# Shaping a minibinder around a tryptophan on a bacterial zinc-binding protein

A tryptophan, the only one in the target sequence, sits on a loop at one side of the binding site. Nearby lie two aspartates, a helix rich in small residues, and a second loop carrying alanine, glycine and proline. The target is a bacterial zinc-binding protein, or possibly one domain of it, and the binder is a 90-residue minibinder that meets it with two helices.

Target sequence: MNATATKCSCSCNAEAGPPALVYPCSGSADVGEIADRAARRLDAEDKAWMSCLAGIGGRVSGLMANAAAAPVLIAIDGCPHDCAKKTLQLAGFSHVRHVRVTDLGFTKGKTPVTAGTVATVTRQAAALLN

Starting binder: SKRELKKINWIMQELVTRYADQTGGDPVKLFKHLQNVLAEVKRNGPVNVENFLKALEDDEILKKSAEKAGDSEKEFQQARKIFKEYVKAQ

Modelled complex:
């Protein structure tokens, strides 16, 4: 439906770029672990590819170029520090779609890391692909 | 397959990092060159790691892809050297 083989306007390599990329904060807290697992679930479900936030922070050229080529960038932050979003924005990526685990009714330090909490965050992040 | 495309994407990331680190060249431009190589692989057969690596050693594909990316002759030769070294190490 988007950049499929049914349309090619001026670039035959339109389908050669990455799909949506997802960057979890992967912070040490429960909500950061939930963010990490949600990103990995999106990747396992092939809805977005998880990429390396640390590579963006370090300005690793291949990861920067990959992010520049992606049609959608999703940040999943555990808490209001917004480390993933801020990392992408500081690297020059202004159009970052964002979900924060604590905005979904979860409390840092009091949220079990379970299949259920991960699934809730995964669904909210997946909604950003529409 | 999508798994093969993800592996190819990992290879492209590493090639761009090596290129920028070793030559100071433009990583966005090299990524565009590699996207053009991948597009040629798609036109010529199945998209998998083996065919992508073969394309990285195919001078006709590399020249065509570099022209689309606007590479100078120097940029082409620098990229070509890195591609050959990468494939040989695999």
């Amino acid at each position: 439906m988007n950049a499929t083989a049914t349309k090619c306007s001026c670039s035959c390599n339109a389908e050669a770029g990455p799909p949506a990329l997802v960057y979890p904060c992967s912070g040490s807290a429960d909500v950061g672990e939930i963010a990490d697992r949600a990103a990995r679930r999106l990747d396992a479900e092939d809805k977005a590819w998880m990429s390396c936030l640390a590579g963006i922070g370090g300005r690793v050229s291949g990861l920067m170029a990959n992010a520049a080529a992606a049609p959608v960038l999703i940040a999943i932050d555990g808490c209001p520090h917004d480390c993933a979003k801020k990392t992408l924005q500081l690297a020059g990526f202004s159009h970052v779609r964002h979900v924060r685990v604590t905005d979904l009714g979860f409390t840092k330090g009091k949220t079990p890391v379970t299949a259920g909490t991960v699934a809730t965050v995964t669904r909210q992040a997946a909604a950003l692909l529409n | 397959s999508k798994r093969e495309l993800k592996k190819i994407n990992w290879i492209m990331q590493e090639l761009v990092t090596r290129y920028a680190d070793q030559t100071g060249g433009d990583p966005v431009k090299l990524f565009k060159h590699l996207q053009n190589v991948l597009a040629e692989v798609k036109r010529n057969g199945p998209v998998n790691v083996e065919n992508f690596l073969k394309a990285l050693e195919d001078d006709e594909i590399l020249k065509k892809s570099a022209e689309k990316a606007g590479d100078s002759e120097k940029e082409f030769q620098q990229a070509r050297k890195i591609f050959k070294e990468y494939v040989k190490a695999q």

Every structure and outcome here reflects a computed view of the interface, and none comes from an experiment. Each round makes two mutations in the binder and compares the result with the reference, the best design so far.

## The tryptophan loop and the neighbouring helix

In round 1, when K2F and A20N are introduced into the starting design, predicted binding is essentially unchanged. Both lie on the binder's first helix. Lys2 rests against the target's Asp46, and phenylalanine extends that contact to Pro19 and Trp49. Ala20 only grazes the target's Ser61, whereas asparagine hydrogen-bonds to it. The added contacts bring no evident benefit, so the starting design remains the reference.

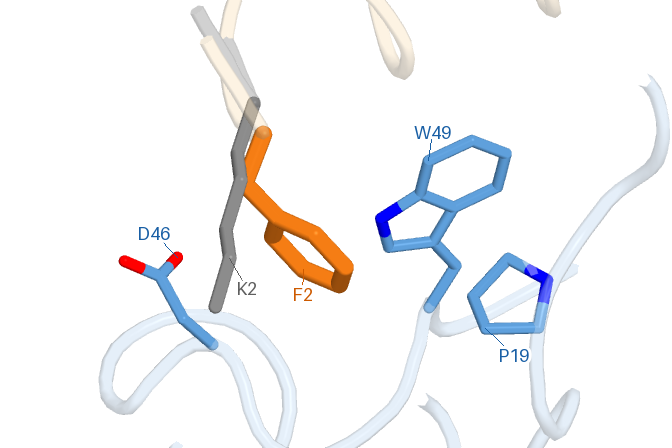
K2F beside the target's Pro19, Asp46 and Trp49, with the old side chain in gray, the new one in orange and target residues in blue. These views use one predicted model apiece and draw its polar contacts as dashes; the text follows the consensus of the predictions, so the two can differ.

Round 2 brings N9F and F31Y; relative to the reference, predicted binding improves. On the first helix, Asn9 touches the target's Trp49 and hydrogen-bonds to its Asn66. Phenylalanine gives up that bond but lies against the target's Gly17, Pro18 and Trp49, surfaces well suited to a flat, nonpolar ring.

On the second helix, Tyr31 keeps Phe31's contacts with the target's Ala65, Asn66 and Ala69, leaves Pro18, and adds a hydrogen bond to Asn66. The two binder positions in effect trade duties, and neither mutation can be credited alone. Both are carried forward.

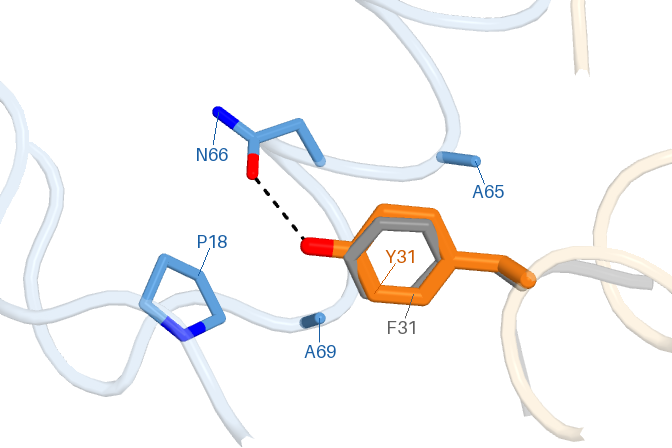
F31Y with the target's Pro18, Ala65, Asn66 and Ala69.

In round 3, A20Q with Y31E appears to impair modelled binding severely. Gln20 gains a hydrogen bond to the target's Ser61, but Glu31 reaches only Ala65 on the target helix, losing Asn66 and Ala69. The binder's Gln13 also loses its hydrogen bond to the target's Asn66. A charged carboxylate is probably a poor substitute for a ring lying across alanines.

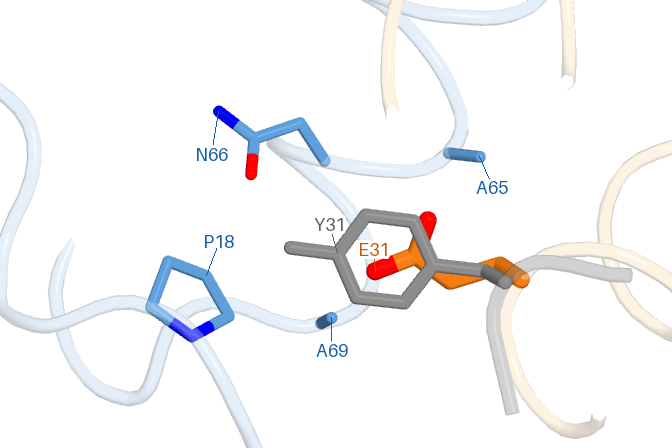
Y31E with the target's Pro18, Ala65, Asn66 and Ala69.

When round 4 introduces P27A and K32R into the second helix, predicted binding is weakened. Pro27 sits against the target's Ser61, which alanine hardly reaches, while position 32 just brushes the target's Asn13 as either lysine or arginine. The binder's Asp21 and Val16 backbone gain hydrogen bonds to that serine, and its Gln13 loses the bond to the target's Asn66. Proline's packing or rigidity may matter, although these mixed changes leave the cause open.

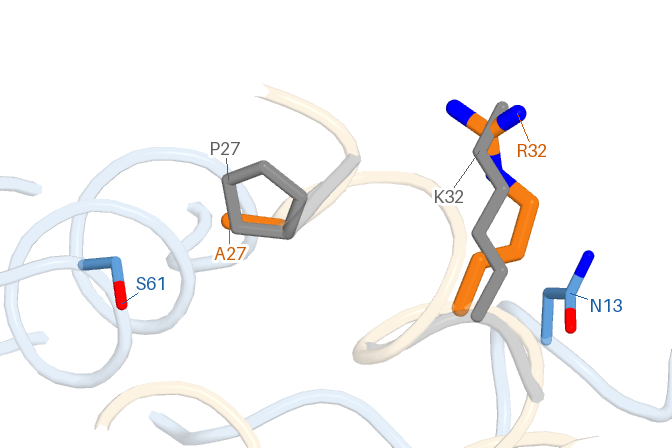
P27A and K32R with the target's Asn13 and Ser61.

Round 5 pairs F9A with Q35A; against the reference, computed binding deteriorates sharply. Ala9 still touches the target's Trp49 but no longer spans to Gly17 and Pro18, and Ala35, on the second helix, loses glutamine's contact with the target's Asn13. The binder shifts, and its Tyr31 stops hydrogen-bonding to the target's Asn66. Trimming both side chains seems to remove support that holds the helices in place.

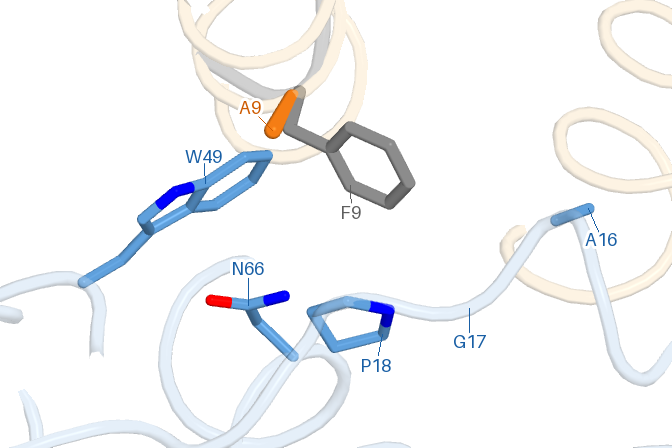
F9A with the target's Ala16, Gly17, Pro18, Trp49 and Asn66.

## Around the target's Ser61 and Gly62

In round 6, V16R with K32R appears to impair predicted binding greatly. In the reference, Val16 on the first helix fits against the target's Ser61 and Gly62, while the binder's Lys32 is peripheral. The variant cannot be placed reliably on the target, so its contacts are unknown. One plausible reading is that a long, charged arginine does not fit where valine approaches the target so closely.

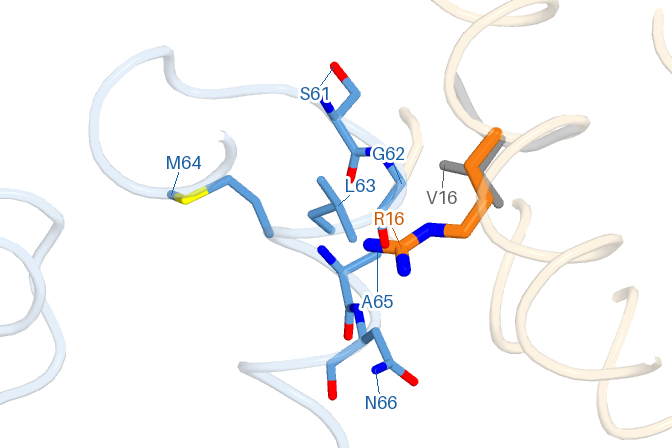
V16R, with the variant overlaid on the reference's pose, beside the target's Ser61 through Asn66.

When Q13G and T17I enter the first helix in round 7, predicted binding is much weakened. Gln13 ordinarily covers the target's Gly62 and hydrogen-bonds to its Asn66, while Thr17 touches the target's Val60 and bonds to the Gly62 backbone. Again, no dependable arrangement of the complex emerges. Glycine removes a side chain and tends to loosen helices, and isoleucine lacks threonine's hydroxyl, so either could be responsible.

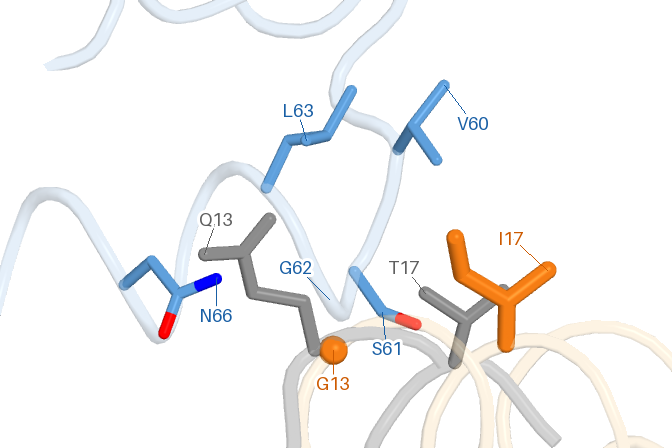
T17I and Q13G with the target's Val60, Ser61, Gly62, Leu63 and Asn66.

Round 8 makes Q13E and V28E; relative to the reference, modelled binding stays about the same. Glutamate has nearly glutamine's shape, and Glu13 preserves the contact with the target's Gly62 and the hydrogen bond to Asn66 while adding Leu63. On the second helix, Val28 has no consistent partner, and Glu28 merely skims the target's Ala68. The two charges seem tolerated, but neither is kept.

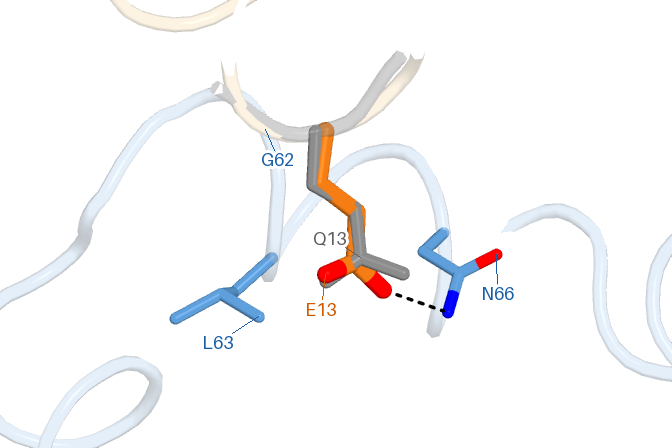
Q13E with the target's Gly62, Leu63 and Asn66.

## The target's Gly17 and Pro18 and their surroundings

In round 9, K2F with F9M appears to impair computed binding. Phe2 gains the target's Trp49 but forfeits the salt bridge that Lys2 makes to its Asp46 in this reference, although the binder's Lys6 forms one instead. Met9 touches the target's Pro18, Trp49 and Asn66 but misses Gly17. Since K2F was part of a neutral pair earlier, suspicion falls on the flexible methionine, which may cover this patch less well than a ring.

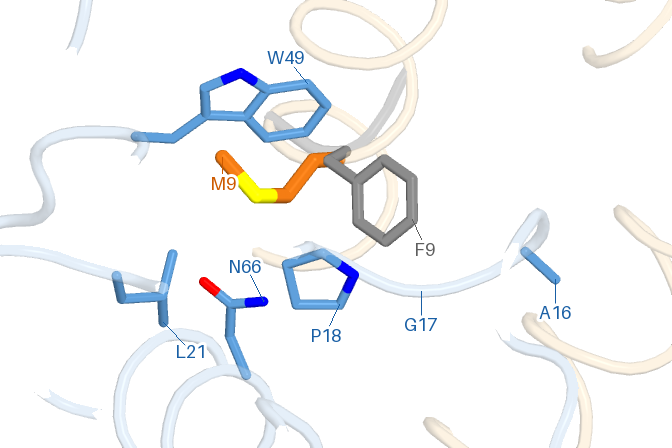
F9M with target residues including Gly17, Pro18, Trp49 and Asn66.

When round 10 introduces K2Y and F9H, predicted binding is weakened. Tyr2 exchanges the salt bridge with the target's Asp46 for packing and a hydrogen bond with Trp49. His9 retains phenylalanine's partners and adds a hydrogen bond to the backbone of the target's Ala16. Contacts alone do not clearly explain the decline; the lost charge pair or the cost of burying a more polar ring may contribute.

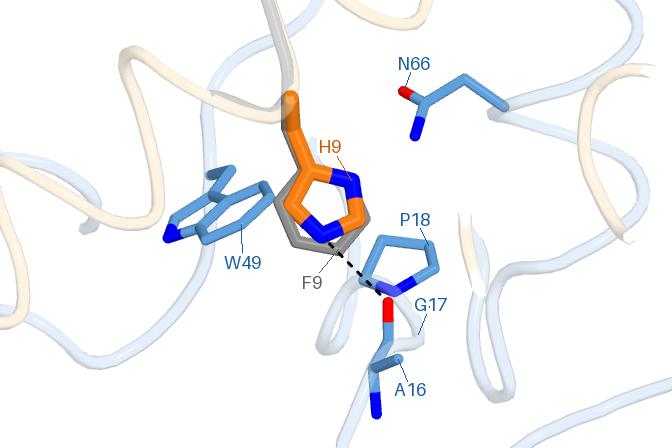
F9H with the target's Ala16, Gly17, Pro18, Trp49 and Asn66.

Round 11 combines P27D and Q35H; compared with the reference, expected binding deteriorates. Asp27 still meets the target's Ser61, and His35 lies against the target's Gly17, where glutamine met Asn13. This is another decline that involves replacing the binder's Pro27, but the redirected side chain at position 35 is an equally possible cause.

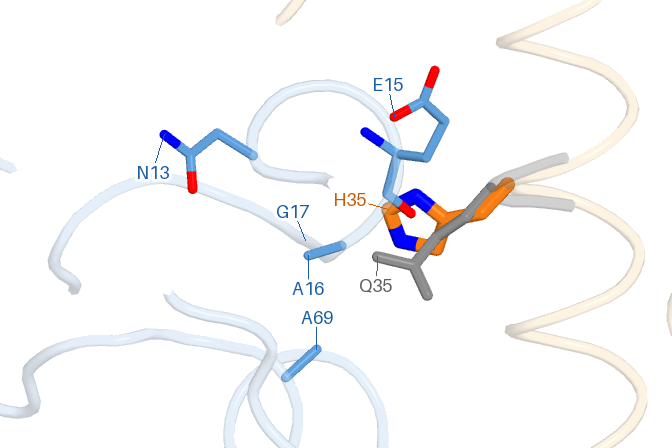
Q35H with the target's Asn13, Glu15, Ala16, Gly17 and Ala69.

In round 12, F9W with Y31F appears to impair modelled binding heavily. Trp9 keeps the target's Trp49 and hydrogen-bonds to its Asn66, but abandons Gly17 and Pro18. Phe31 covers the same target helix residues as tyrosine, without the hydrogen bond, and the binder shifts position. Aromatic character alone seems insufficient: ring size at position 9, the hydroxyl at position 31, or both probably matter.

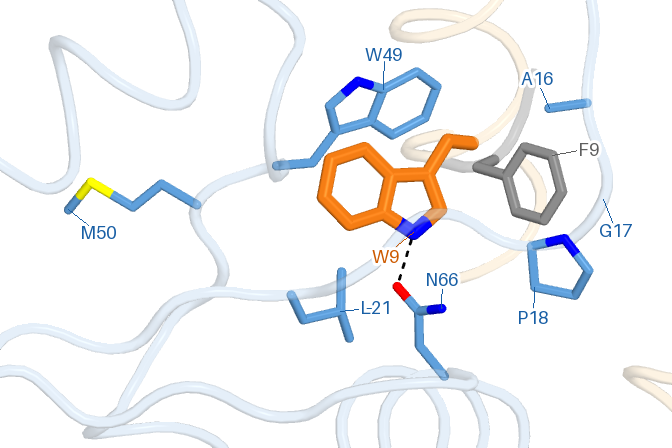
F9W with target residues including Gly17, Pro18, Trp49 and Asn66.

## The second helix and the target loop from Cys12 to Ala16

When Y31N and K42D are introduced in round 13, predicted binding is weakened. The short Asn31 retains only the target's Ala65, losing Asn66 and Ala69 as glutamate did. Lys42, farther along the second helix, hydrogen-bonds to the backbone of the target's Glu15, whereas Asp42 makes only glancing contact with its Ser11 and Cys12. Either loss could loosen this helix's hold.

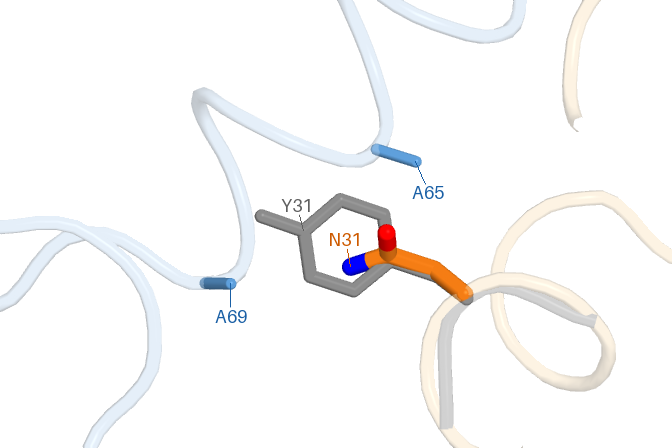
Y31N, with the earlier binder overlaid on the new pose, beside the target's Ala65 and Ala69.

Round 14 brings V28M and A39K; relative to the reference, predicted binding improves. Neither of these second-helix positions has a steady target contact beforehand. Met28 now reaches the target's Ala65 and Ala68, a nonpolar surface suited to methionine. Lys39 stretches along the target's Asn13, Glu15 and Ala16, hydrogen-bonding to Asn13 and to the Cys12 backbone.

The gain probably comes from widening the interface, though each mutation's share is unknown. The binder's Gln13 loses its hydrogen bond to the target's Asn66, which suggests that this bond is dispensable. Both mutations join Phe9 and Tyr31 in the reference.

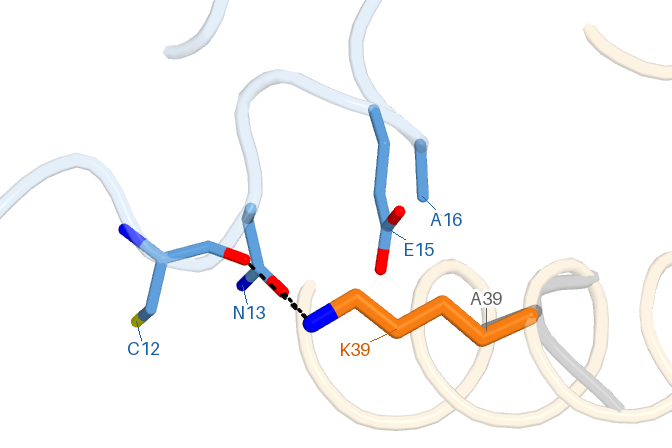
A39K with the target's Cys12, Asn13, Glu15 and Ala16.

## Between the target's Trp49 and Asn66

In round 15, F9M with Y31Q appears to impair computed binding severely. Met9 holds only the target's Trp49, losing Gly17 and Pro18, and Gln31 holds only its Ala65, losing Asn66 and Ala69. The effect spreads, with the binder's Val16, Gln35 and Lys39 each giving up a contact. The wider interface seemingly cannot make up for removing both rings.

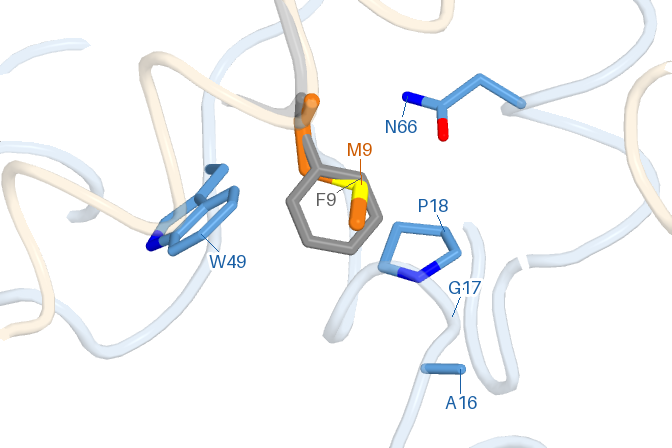
F9M with the target's Ala16, Gly17, Pro18, Trp49 and Asn66.

When round 16 introduces F9W and V16G, predicted binding is greatly weakened. The variant has no trustworthy placement, so only the old contacts offer clues. Tryptophan may be too bulky for Phe9's place against the target's Gly17, Pro18 and Trp49, and glycine removes the side chain that meets its Ser61 and Gly62. The reference is retained.

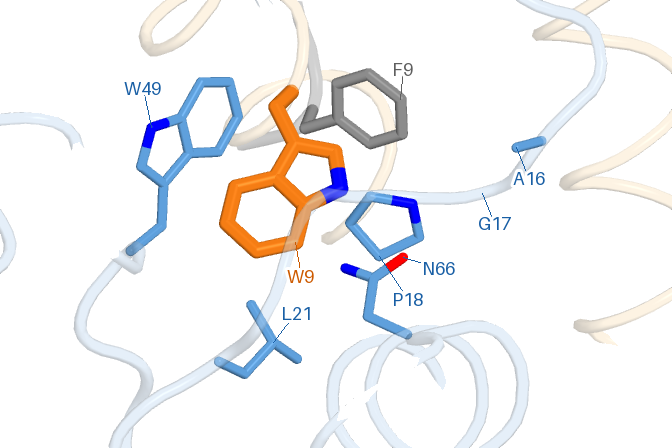
F9W with the target's Ala16, Gly17, Pro18, Leu21, Trp49 and Asn66.

## The interface as a whole

The best design is the one from round 14, carrying N9F, V28M, F31Y and A39K. Its interface is modelled with confidence, and its predicted binding is far better than that of the starting design.

Final binder: SKRELKKIFWIMQELVTRYADQTGGDPMKLYKHLQNVLKEVKRNGPVNVENFLKALEDDEILKKSAEKAGDSEKEFQQARKIFKEYVKAQ

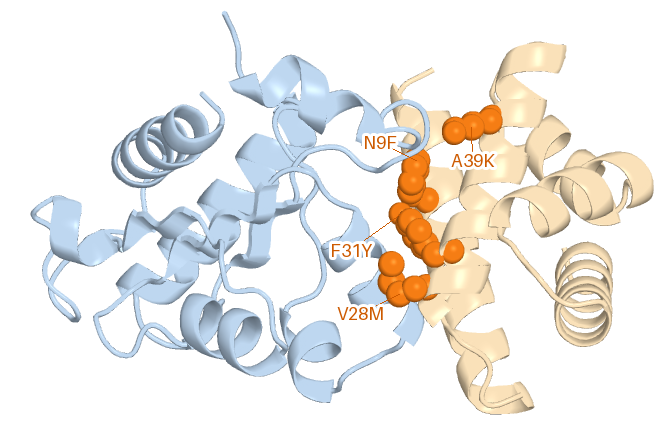
The whole final complex, with the target in pale blue, the binder in pale orange and the side chains that differ from the start as orange spheres.

Because mutations come in pairs, preferences at single positions are inferences. The predictions favor two rings on the binder: phenylalanine at position 9, spanning the target's Gly17, Pro18 and Trp49, and tyrosine at position 31, covering its Ala65 and Ala69 while hydrogen-bonding to Asn66. They also favor a long nonpolar side chain at position 28, facing the target's Ala65 and Ala68, together with lysine at position 39 to donate hydrogen bonds to its Cys12 and Asn13.

Around these, the favored binder keeps compact Val16, Thr17 and Pro27 against the target's Val60 to Gly62, and polar Gln35 and Lys42 along its loop from Asn13 to Ala16. Binder position 13 accepts glutamine or glutamate. The binder's Leu5 and Lys6 flank the target's Trp49, with Lys6 also pairing with its Asp43, but neither is varied.

The predictions disfavor pairs of mutations that put a smaller, more flexible, more polar or bulkier residue in place of the binder's Phe9, remove its Tyr31, replace its Pro27, or bring glycine or arginine against the target's Gly62. Extra contacts from binder positions 2 and 20 show no predicted advantage, so on this surface a close fit of side-chain shape seems to count for more than simply touching more of the target.